Shaping an antibody against a DUF7674 family protein

A phenylalanine near the end of a helix stands out at this site, neighboring a tryptophan and several glutamates. It belongs to the target, a DUF7674 family protein from Kitasatospora, possibly represented here by a single domain. The binder is an antibody Fv. Every structure and every verdict on binding here comes from computation, not experiment.

Target sequence: MATPDWCRQILAISDLLSVDETLPGTLLASSLGDSFASHAHELTTLQCEQVLAVIENMLATGSEQDRAAAATGFLEALLDAWDRGFELRTVWSSFGPISRSYCLEWNEFSGIASPEWMHVKA

Starting antibody: VH: QVQLQQSGSELVRPGASVKLSCKASGYDFLDFFLHWVKQRPGQGLEWIGTIYPKNGKTYYDEKFKNKATLTVDTSSSTAFMQLSSLTSEDSAVYFCTRGGFGPLLGFSMRYWGQGTLVTVSA VL: QAVVTQESALTTSPGETVTLTCRSSTGAITTGNRVNWVQEKPDHFFTGLIGDTSNRLPGVPARFSGSLIGHKAALTITGAQTEDESVYFCALANSRSSVFGGGTKLTVL

Co-folded model of the target and the binder:
């Protein structure tokens, strides 16, 4: 067991969100990220902000394991979904600064040019 | 505790291939870049390449891209490096090493295996 | 590809501050570069010290610090200990590659 407490916090924000509880650690977090990407257009702005605030808090204060799962699992799932058509731009304003920095660094590492809207300061 | 346990020494003939292994424990294998490094006696270190276990993507130093092949078995948390067409210049100690998570610290080689000696002898 | 150059050897004494440097053949090392520092103790016992130029890795003693000085990266040991006698490698990383320097042998007498 078990689904991490921070993942349960995200699941509580909307019944539309789901996770594959049969998966371990980072893969479980990836399934949650996939669910968020699939349903983001059906969430309110406040719900998107609440989800991404949990992620930002884990990146800021979590254990190395929780920080890694939030980043490599959840955030990278959103970047992967973006490659497949997820409208990342529509939720970008809900990202916290550590989450934004991770995505920009990942793009640079991957050789992907970050669009201008990813660089706009809040 | 993070540990990288490498396979035992190899004595091989020129022209053969060898496959070295690196078993990881104490952390989530998917979350961290894993690197391979060469050290010849009395010489410095050469980075060979890197694999991201989450998606299997590999990155090689140009010098090694036709020499080394990096793979993983995520179910056993084990990384492999195959060295092909061996010559005496391939005689060295080979290390696997793990970085921090994410693009900025992924090449900060915090944890190292004990090394595997490969001797290529006619 | 860059050649990364370090002092071949340095000597210090316990309690002294010593600075090891790392430079690139292709130009100045700047905040746009990522420099990593690795310690090799006897019998091939390696551990990372510094990542991303100045980030002390978990469990690394506070006497180790990384910085930029002029056009070079630097590893500073403030208050050297006899156990710090080792070989220290810097590595210049870019987006998907890494190049090691030749290593500096530090003797603590």
């Amino acid at each position: 067991m078990a689904t991490p407490d921070w993942c349960r916090q995200i699941l509580a924000i909307s019944d539309l969100l789901s996770v594959d509880e049969t998966l371990p650690g980072t893969l479980l977090a990836s399934s949650l990220g996939d669910s968020f990407a699939s349903h983001a257009h059906e969430l309110t702005t406040l719900q998107c902000e609440q989800v991404l605030a949990v992620i930002e808090n884990m990146l800021a204060t979590g254990s190395e394991q929780d920080r890694a799962a939030a980043a490599t699992g959840f955030l990278e799932a959103l970047l992967d979904a973006w490659d497949r058509g997820f409208e990342l731009r529509t939720v970008w304003s809900s990202f916290g600064p550590i989450s934004r920095s991770y995505c920009l660094e990942w793009n640079e590492f991957s050789g992907i040019a970050s669009p201008e809207w990813m660089h706009v300061k809040a | 505790q993070v540990q990288l346990q490498q396979s035992g020494s190899e004595l091989v003939r020129p022209g053969a291939s060898v496959k070295l292994s690196c078993k990881a424990s104490g952390y989530d294998f998917l979350d961290f870049f894993l690197h391979w490094v060469k050290q010849r006696p009395g010489q410095g270190l050469e980075w060979i390449g890197t694999i991201y276990p989450k998606n299997g993507k590999t990155y090689y130093d140009e010098k090694f891209k036709n020499k080394a092949t990096l793979t993983v078995d995520t179910s056993s948390s084990t990384a492999f490096m195959q060295l092909s067409s061996l010559t005496s210049e391939d005689s060295a100690v080979y290390f696997c090493t793990r970085g921090g998570f994410g693009p900025l610290l992924g090449f900060s080689m915090r944890y190292w295996g004990q090394g595997t000696l490969v001797t290529v002898s006619a | 590809q860059a050649v990364v150059t370090q002092e071949s050897a340095l000597t210090t004494s316990p309690g002294e501050t010593v600075t090891l440097t790392c430079r690139s053949s292709t130009g100045a090392i700047t905040t746009g570069n990522r420099v990593n520092w690795v310690q090799e103790k006897p019998d091939h016992f390696f551990t990372g010290l510094i990542g991303d130029t100045s980030n002390r890795l978990p469990g690394v003693p506070a006497r180790f610090s990384g910085s930029l000085i002029g056009h070079k990266a630097a590893l500073t040991i403030t208050g050297a200990q006899t156990e710090d006698e080792s070989v220290y490698f810097c590595a210049l990383a870019n987006s998907r590659s890494s190049v090691f320097g030749g290593g500096t042998k530090l003797t603590v007498l």

Numbering runs sequentially along each chain, without an antibody scheme. Each step alters the running best, initially the starting antibody, and is compared with it.

What happens with heavy-chain Asp31Asn/light-chain Arg34Tyr? Asp31, in CDR-H1, hydrogen-bonds to target Thr26 and Thr72 and rests against Ala68. Arg34, in CDR-L1, only grazes target Glu108.

Result: The modelled interaction gets stronger, and the pair enters the running best. Asn31 keeps the hydrogen bonds and fits more closely against target Thr72, while Tyr34 finds no lasting partner. A neutral amide may suit these uncharged neighbors better than a carboxylate, though either change could be responsible.

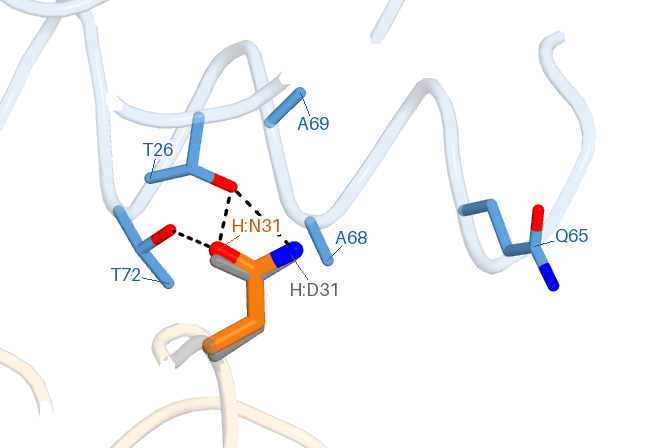
Heavy-chain Asp31Asn near target Thr26, Ala68 and Thr72, with the old side chain gray, the new one orange and target residues blue. Only one of the repeated predictions is pictured each time, with dashes for its possible hydrogen bonds; the text follows the consensus of the predictions, so the two can differ.

How does heavy-chain Phe101Tyr/Pro103Phe fare? In CDR-H3, Phe101 lies against target Arg67, Ala68, Ala71, Thr72 and Tyr102, and Pro103 against target Glu105, Trp106 and Phe109.

Result: The calculation strongly disfavors it. Tyr101 loses target Thr72 and Tyr102, although Phe103 reaches the latter, and heavy-chain Phe33 leaves target Trp106. The added bulk, or the loss of proline's rigidity, may unseat the loop.

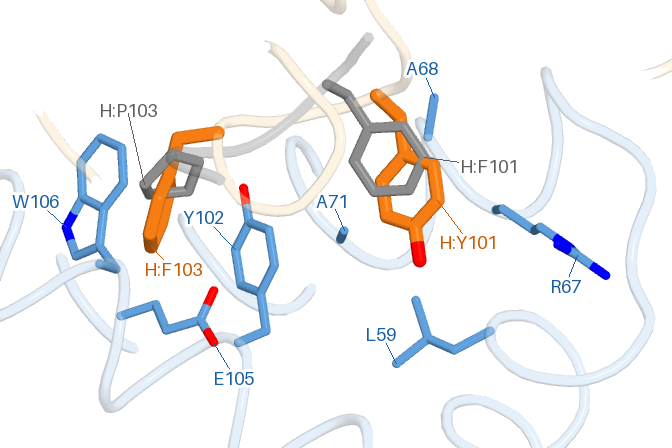
Heavy-chain Phe101Tyr/Pro103Phe beside target Arg67, Ala71, Tyr102 and Trp106.

What about heavy-chain Asn31Thr/Tyr59Phe? Asn31 hydrogen-bonds to target Thr26 and Thr72, while Tyr59, in CDR-H2, leans on target Phe109.

Result: The modelled interaction gets weaker. Phe59 still meets target Phe109, but Thr31 gives up the hydrogen bond to target Thr72. Threonine may be too short to bridge the target's threonines.

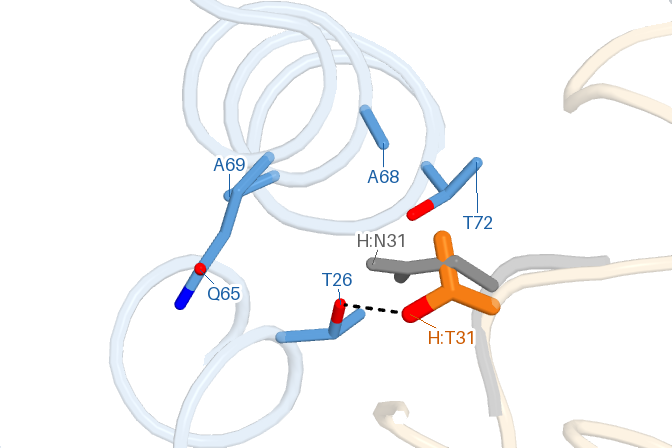
Heavy-chain Asn31Thr with target Thr26, Ala68 and Thr72.

What follows from heavy-chain Leu104Asp/light-chain Arg96Leu? Leu104, in CDR-H3, touches target Glu105. Arg96, in CDR-L3, lies along target Phe109 and hydrogen-bonds to its backbone.

Result: This pair is heavily disfavored by the calculation. Asp104 has no stable contact, plausibly because target Glu105 repels it. Leu96 stays against target Phe109, but its hydrocarbon side chain cannot supply the hydrogen bond.

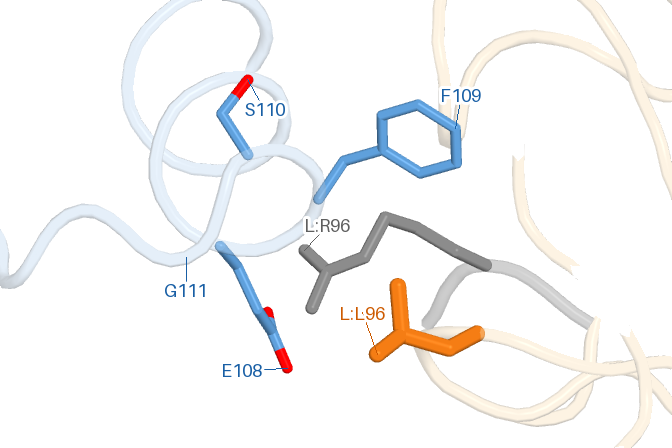
Light-chain Arg96Leu next to target Glu108, Phe109 and Ser110.

How does the design respond to heavy-chain Phe33Leu/Phe107Met? Phe33, in CDR-H1, contacts target Trp106 and Phe109, and Phe107, in CDR-H3, also meets target Phe109.

Result: A much weaker modelled interaction follows. Leu33 retains only target Phe109, and Met107 makes no dependable contact. Both remain hydrophobic, so flat ring shape may matter around the target's aromatics.

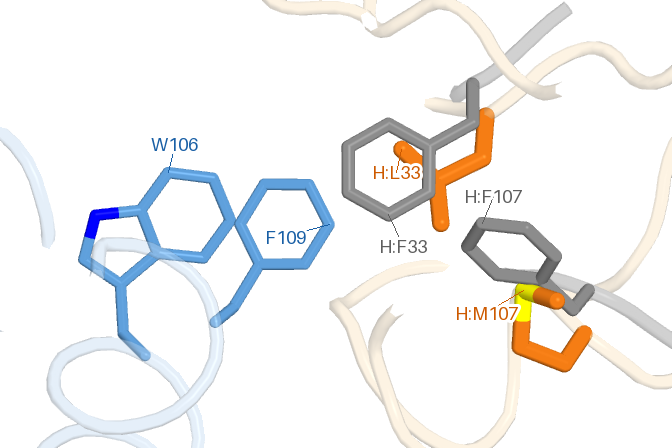
Heavy-chain Phe33Leu/Phe107Met with target Trp106 and Phe109.

What does heavy-chain Phe101Glu/Pro103Ser do? Phe101 covers the patch around target Ala68, Ala71 and Tyr102, and Pro103 nestles against target Trp106 and Phe109.

Result: The calculation disfavors it by a wide margin. The antibody cannot be placed reliably, so new contacts are unknown. Charged and polar groups are probably poor covers for this largely nonpolar surface.

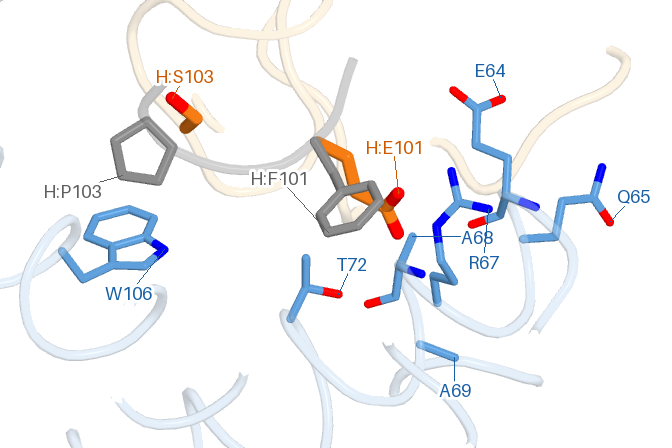
Heavy-chain Phe101Glu/Pro103Ser, laid onto the earlier design's pose, near target Arg67, Ala68 and Trp106.

What comes of heavy-chain Tyr59Ser/Pro103Ala? Both original residues touch target Phe109, and Pro103 also reaches target Glu105 and Trp106.

Result: Here the modelled interaction gets far weaker. Ser59 just brushes target Phe109, and Ala103 loses target Glu105 and Trp106. Heavy-chain Phe33 and Phe107 shed contacts too, suggesting that the smaller side chains loosen the whole cluster.

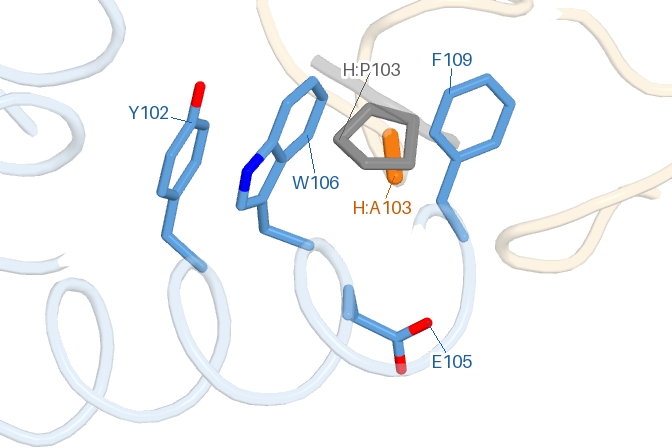
Heavy-chain Pro103Ala facing target Glu105, Trp106 and Phe109.

Where does heavy-chain Phe101Arg/Pro103Tyr lead? Phe101 spans the surface from target Arg67 to Tyr102, while Pro103 sits against target Glu105, Trp106 and Phe109.

Result: It is sharply disfavored by the calculation, and no trustworthy arrangement emerges. Arg101 would bring positive charge close to target Arg67, and Tyr103 might crowd proline's place, but both explanations are conjecture.

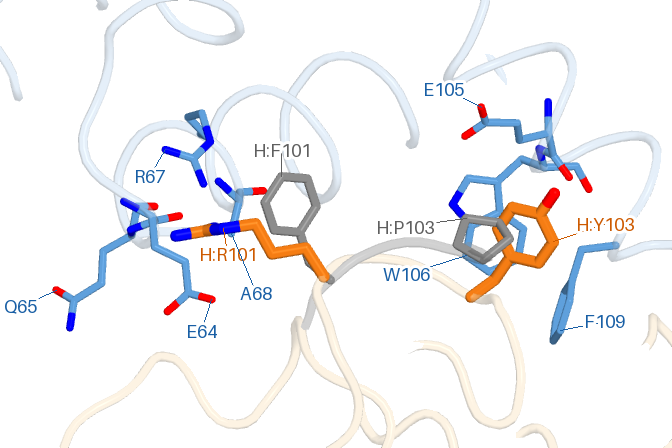
Heavy-chain Phe101Arg/Pro103Tyr, laid onto the earlier design's pose, near target Arg67, Glu105 and Trp106.

What is the effect of heavy-chain Tyr27Trp/Phe32Ile? In CDR-H1, Tyr27 has no regular partner on the target, and Phe32 rests against target Glu64.

Result: The modelled interaction becomes much weaker. Trp27 reaches target Glu64 and Gln65, but Ile32 falls out of contact. Nearby, heavy-chain Asn31 loses its hydrogen bond to target Thr72 and Phe33 leaves target Trp106, so the loop may have shifted.

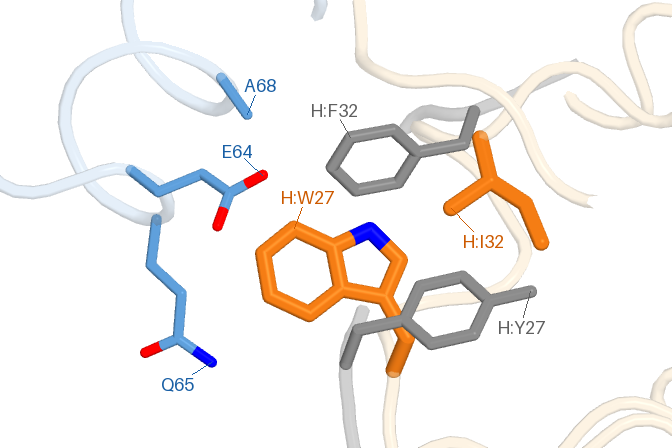
Heavy-chain Tyr27Trp/Phe32Ile beside target Glu64, Gln65 and Ala68.

How does heavy-chain Pro103Thr/light-chain Arg96Phe compare? Pro103 contacts target Glu105, Trp106 and Phe109, and Arg96 hydrogen-bonds to the backbone of that phenylalanine.

Result: The calculation disfavors this pair severely. Thr103 and Phe96 each touch only target Phe109, and the hydrogen bond is gone. Another ring apparently cannot make up for that bond and proline's fit together.

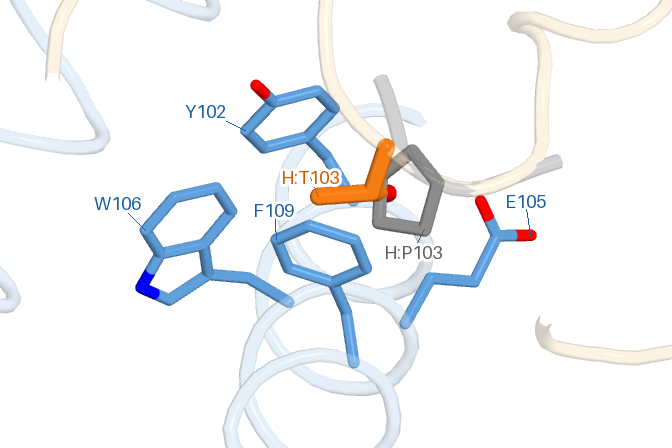
Heavy-chain Pro103Thr with target Glu105, Trp106 and Phe109.

What happens with heavy-chain Tyr59Phe/Leu104Ile? Tyr59 lies against target Phe109, and Leu104 against target Glu105.

Result: The modelled interaction is essentially unchanged, and the running best stands. Both new residues keep those partners. The hydroxyl at heavy-chain position 59 seems dispensable, which points to Asn31Thr as the likelier cost in the earlier step containing Tyr59Phe.

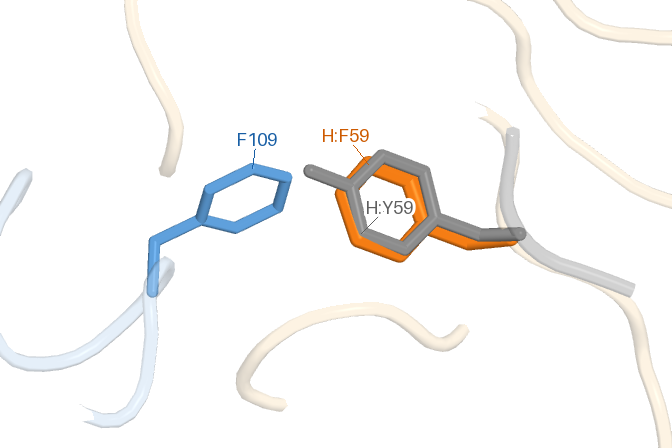
Heavy-chain Tyr59Phe against target Phe109.

What about heavy-chain Leu30Phe/Phe33His? Leu30, in CDR-H1, meets target Leu27, while Phe33 contacts target Trp106 and Phe109.

Result: The calculation neither favors nor disfavors the pair, which is not kept. Phe30 holds target Leu27, while His33 keeps target Phe109 but loses Trp106. Heavy-chain Tyr52, Lys57 and Tyr59 make new contacts with target Phe109, perhaps offsetting the losses.

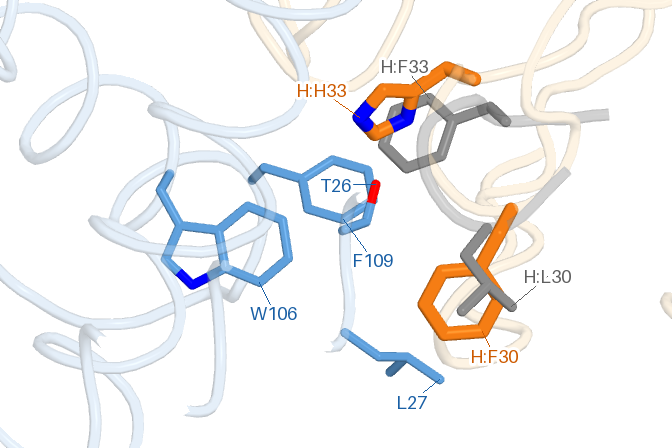
Heavy-chain Leu30Phe/Phe33His with target Leu27, Trp106 and Phe109.

What does heavy-chain Gly102Glu/Pro103Phe bring? Gly102, in CDR-H3, skims target Tyr102 and Trp106, and Pro103 lies against target Glu105, Trp106 and Phe109.

Result: It is strongly disfavored by the calculation, which finds no dependable placement for the antibody. Glycine and proline often shape tight turns, and larger residues may distort this one or collide with the target's rings.

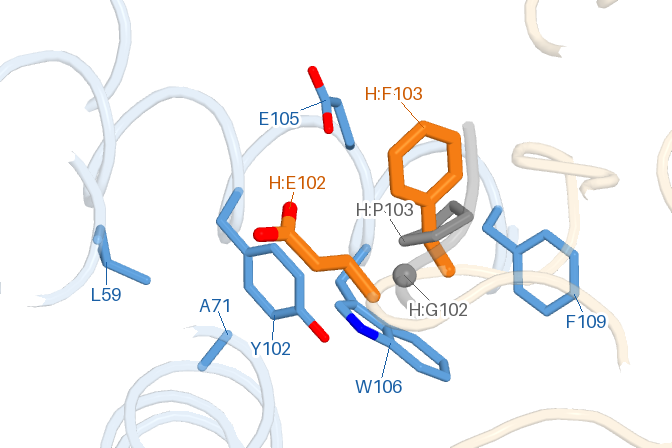
Heavy-chain Gly102Glu/Pro103Phe, laid onto the earlier design's pose, near target Tyr102, Glu105 and Trp106.

How does heavy-chain Leu104Arg/Leu105Ile turn out? Leu104 touches target Glu105, whereas its CDR-H3 neighbor Leu105 has no consistent contact with the target.

Result: The modelled interaction gets stronger, and both changes join the running best. Arg104 lies against target Glu105, and Ile105 remains without a partner. No salt bridge appears, but general attraction to the nearby glutamates would fit the pattern at heavy-chain position 104: aspartate accompanies a loss, isoleucine no change and arginine a gain. A contribution from Ile105 cannot be excluded.

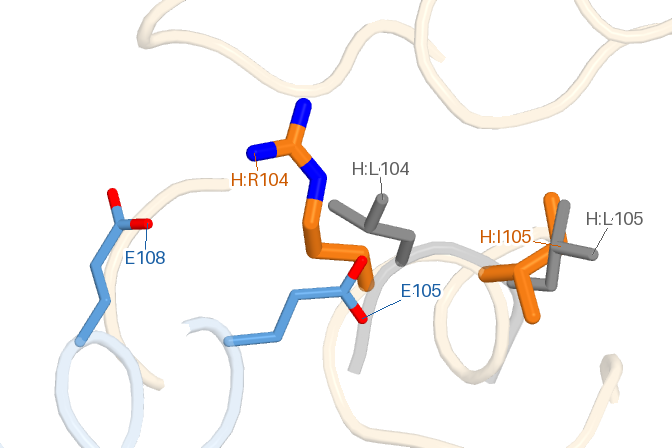
Heavy-chain Leu104Arg/Leu105Ile near target Glu105 and Glu108.

What follows from heavy-chain Leu30Thr/Tyr59His? Leu30 rests against target Leu27, and Tyr59 against target Phe109.

Result: The modelled interaction gets far weaker. His59 keeps target Phe109 and adds a hydrogen bond to its backbone, but Thr30 loses target Leu27. Since phenylalanine preserves that contact, heavy-chain position 30 may need a sizable hydrophobic group, although His59 could share the blame.

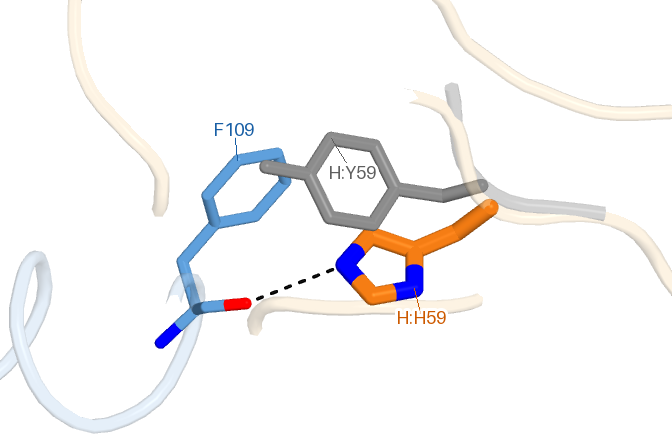
Heavy-chain Tyr59His beside target Phe109, with the old binder laid onto the new pose.

The best design overall carries heavy-chain Asp31Asn/Leu104Arg/Leu105Ile and light-chain Arg34Tyr. The calculation favors it over the start and places its interface with confidence. In this model, light-chain Tyr34 hydrogen-bonds to target Glu108, and light-chain Arg96 also engages target Ser110.

Final antibody: VH: QVQLQQSGSELVRPGASVKLSCKASGYDFLNFFLHWVKQRPGQGLEWIGTIYPKNGKTYYDEKFKNKATLTVDTSSSTAFMQLSSLTSEDSAVYFCTRGGFGPRIGFSMRYWGQGTLVTVSA VL: QAVVTQESALTTSPGETVTLTCRSSTGAITTGNYVNWVQEKPDHFFTGLIGDTSNRLPGVPARFSGSLIGHKAALTITGAQTEDESVYFCALANSRSSVFGGGTKLTVL

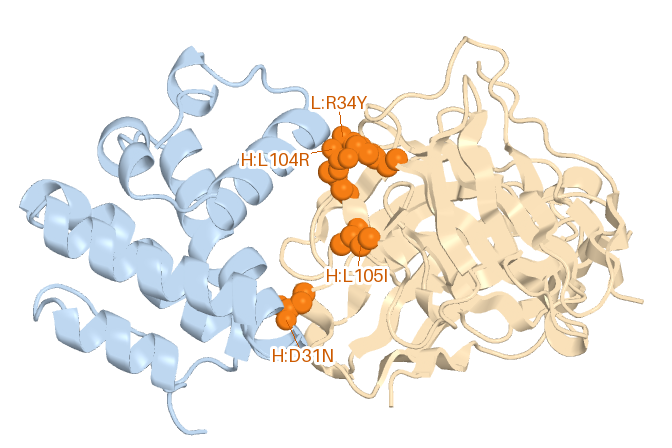
The whole final complex, target pale blue and antibody pale orange, with side chains that differ from the start as orange spheres.

What does this target want from a binder? The predictions favor surrounding target Phe109 with rings at heavy-chain positions 33, 59 and 107, while light-chain Arg96 hydrogen-bonds to its backbone. They also favor keeping heavy-chain Phe101, Gly102 and Pro103 against the surface formed by target Ala68, Ala71, Tyr102 and Trp106. Every variant replacing that proline is strongly disfavored, though each carries a second change.

Around this core, the predictions favor a large hydrophobic residue at heavy-chain position 30 for target Leu27, heavy-chain Asn31 bridging target Thr26 and Thr72, and heavy-chain Phe32 against target Glu64. Positive charge appears to suit the acidic rim: heavy-chain Arg104 sits by target Glu105, while the untested heavy-chain Lys54 and Arg98 form salt bridges with target Glu76 and Glu64, respectively. On this computed evidence, avoid reshaping heavy-chain positions 101 to 103, placing an acid beside target Glu105, stripping rings from around target Phe109, or trading light-chain Arg96 for a hydrophobic residue.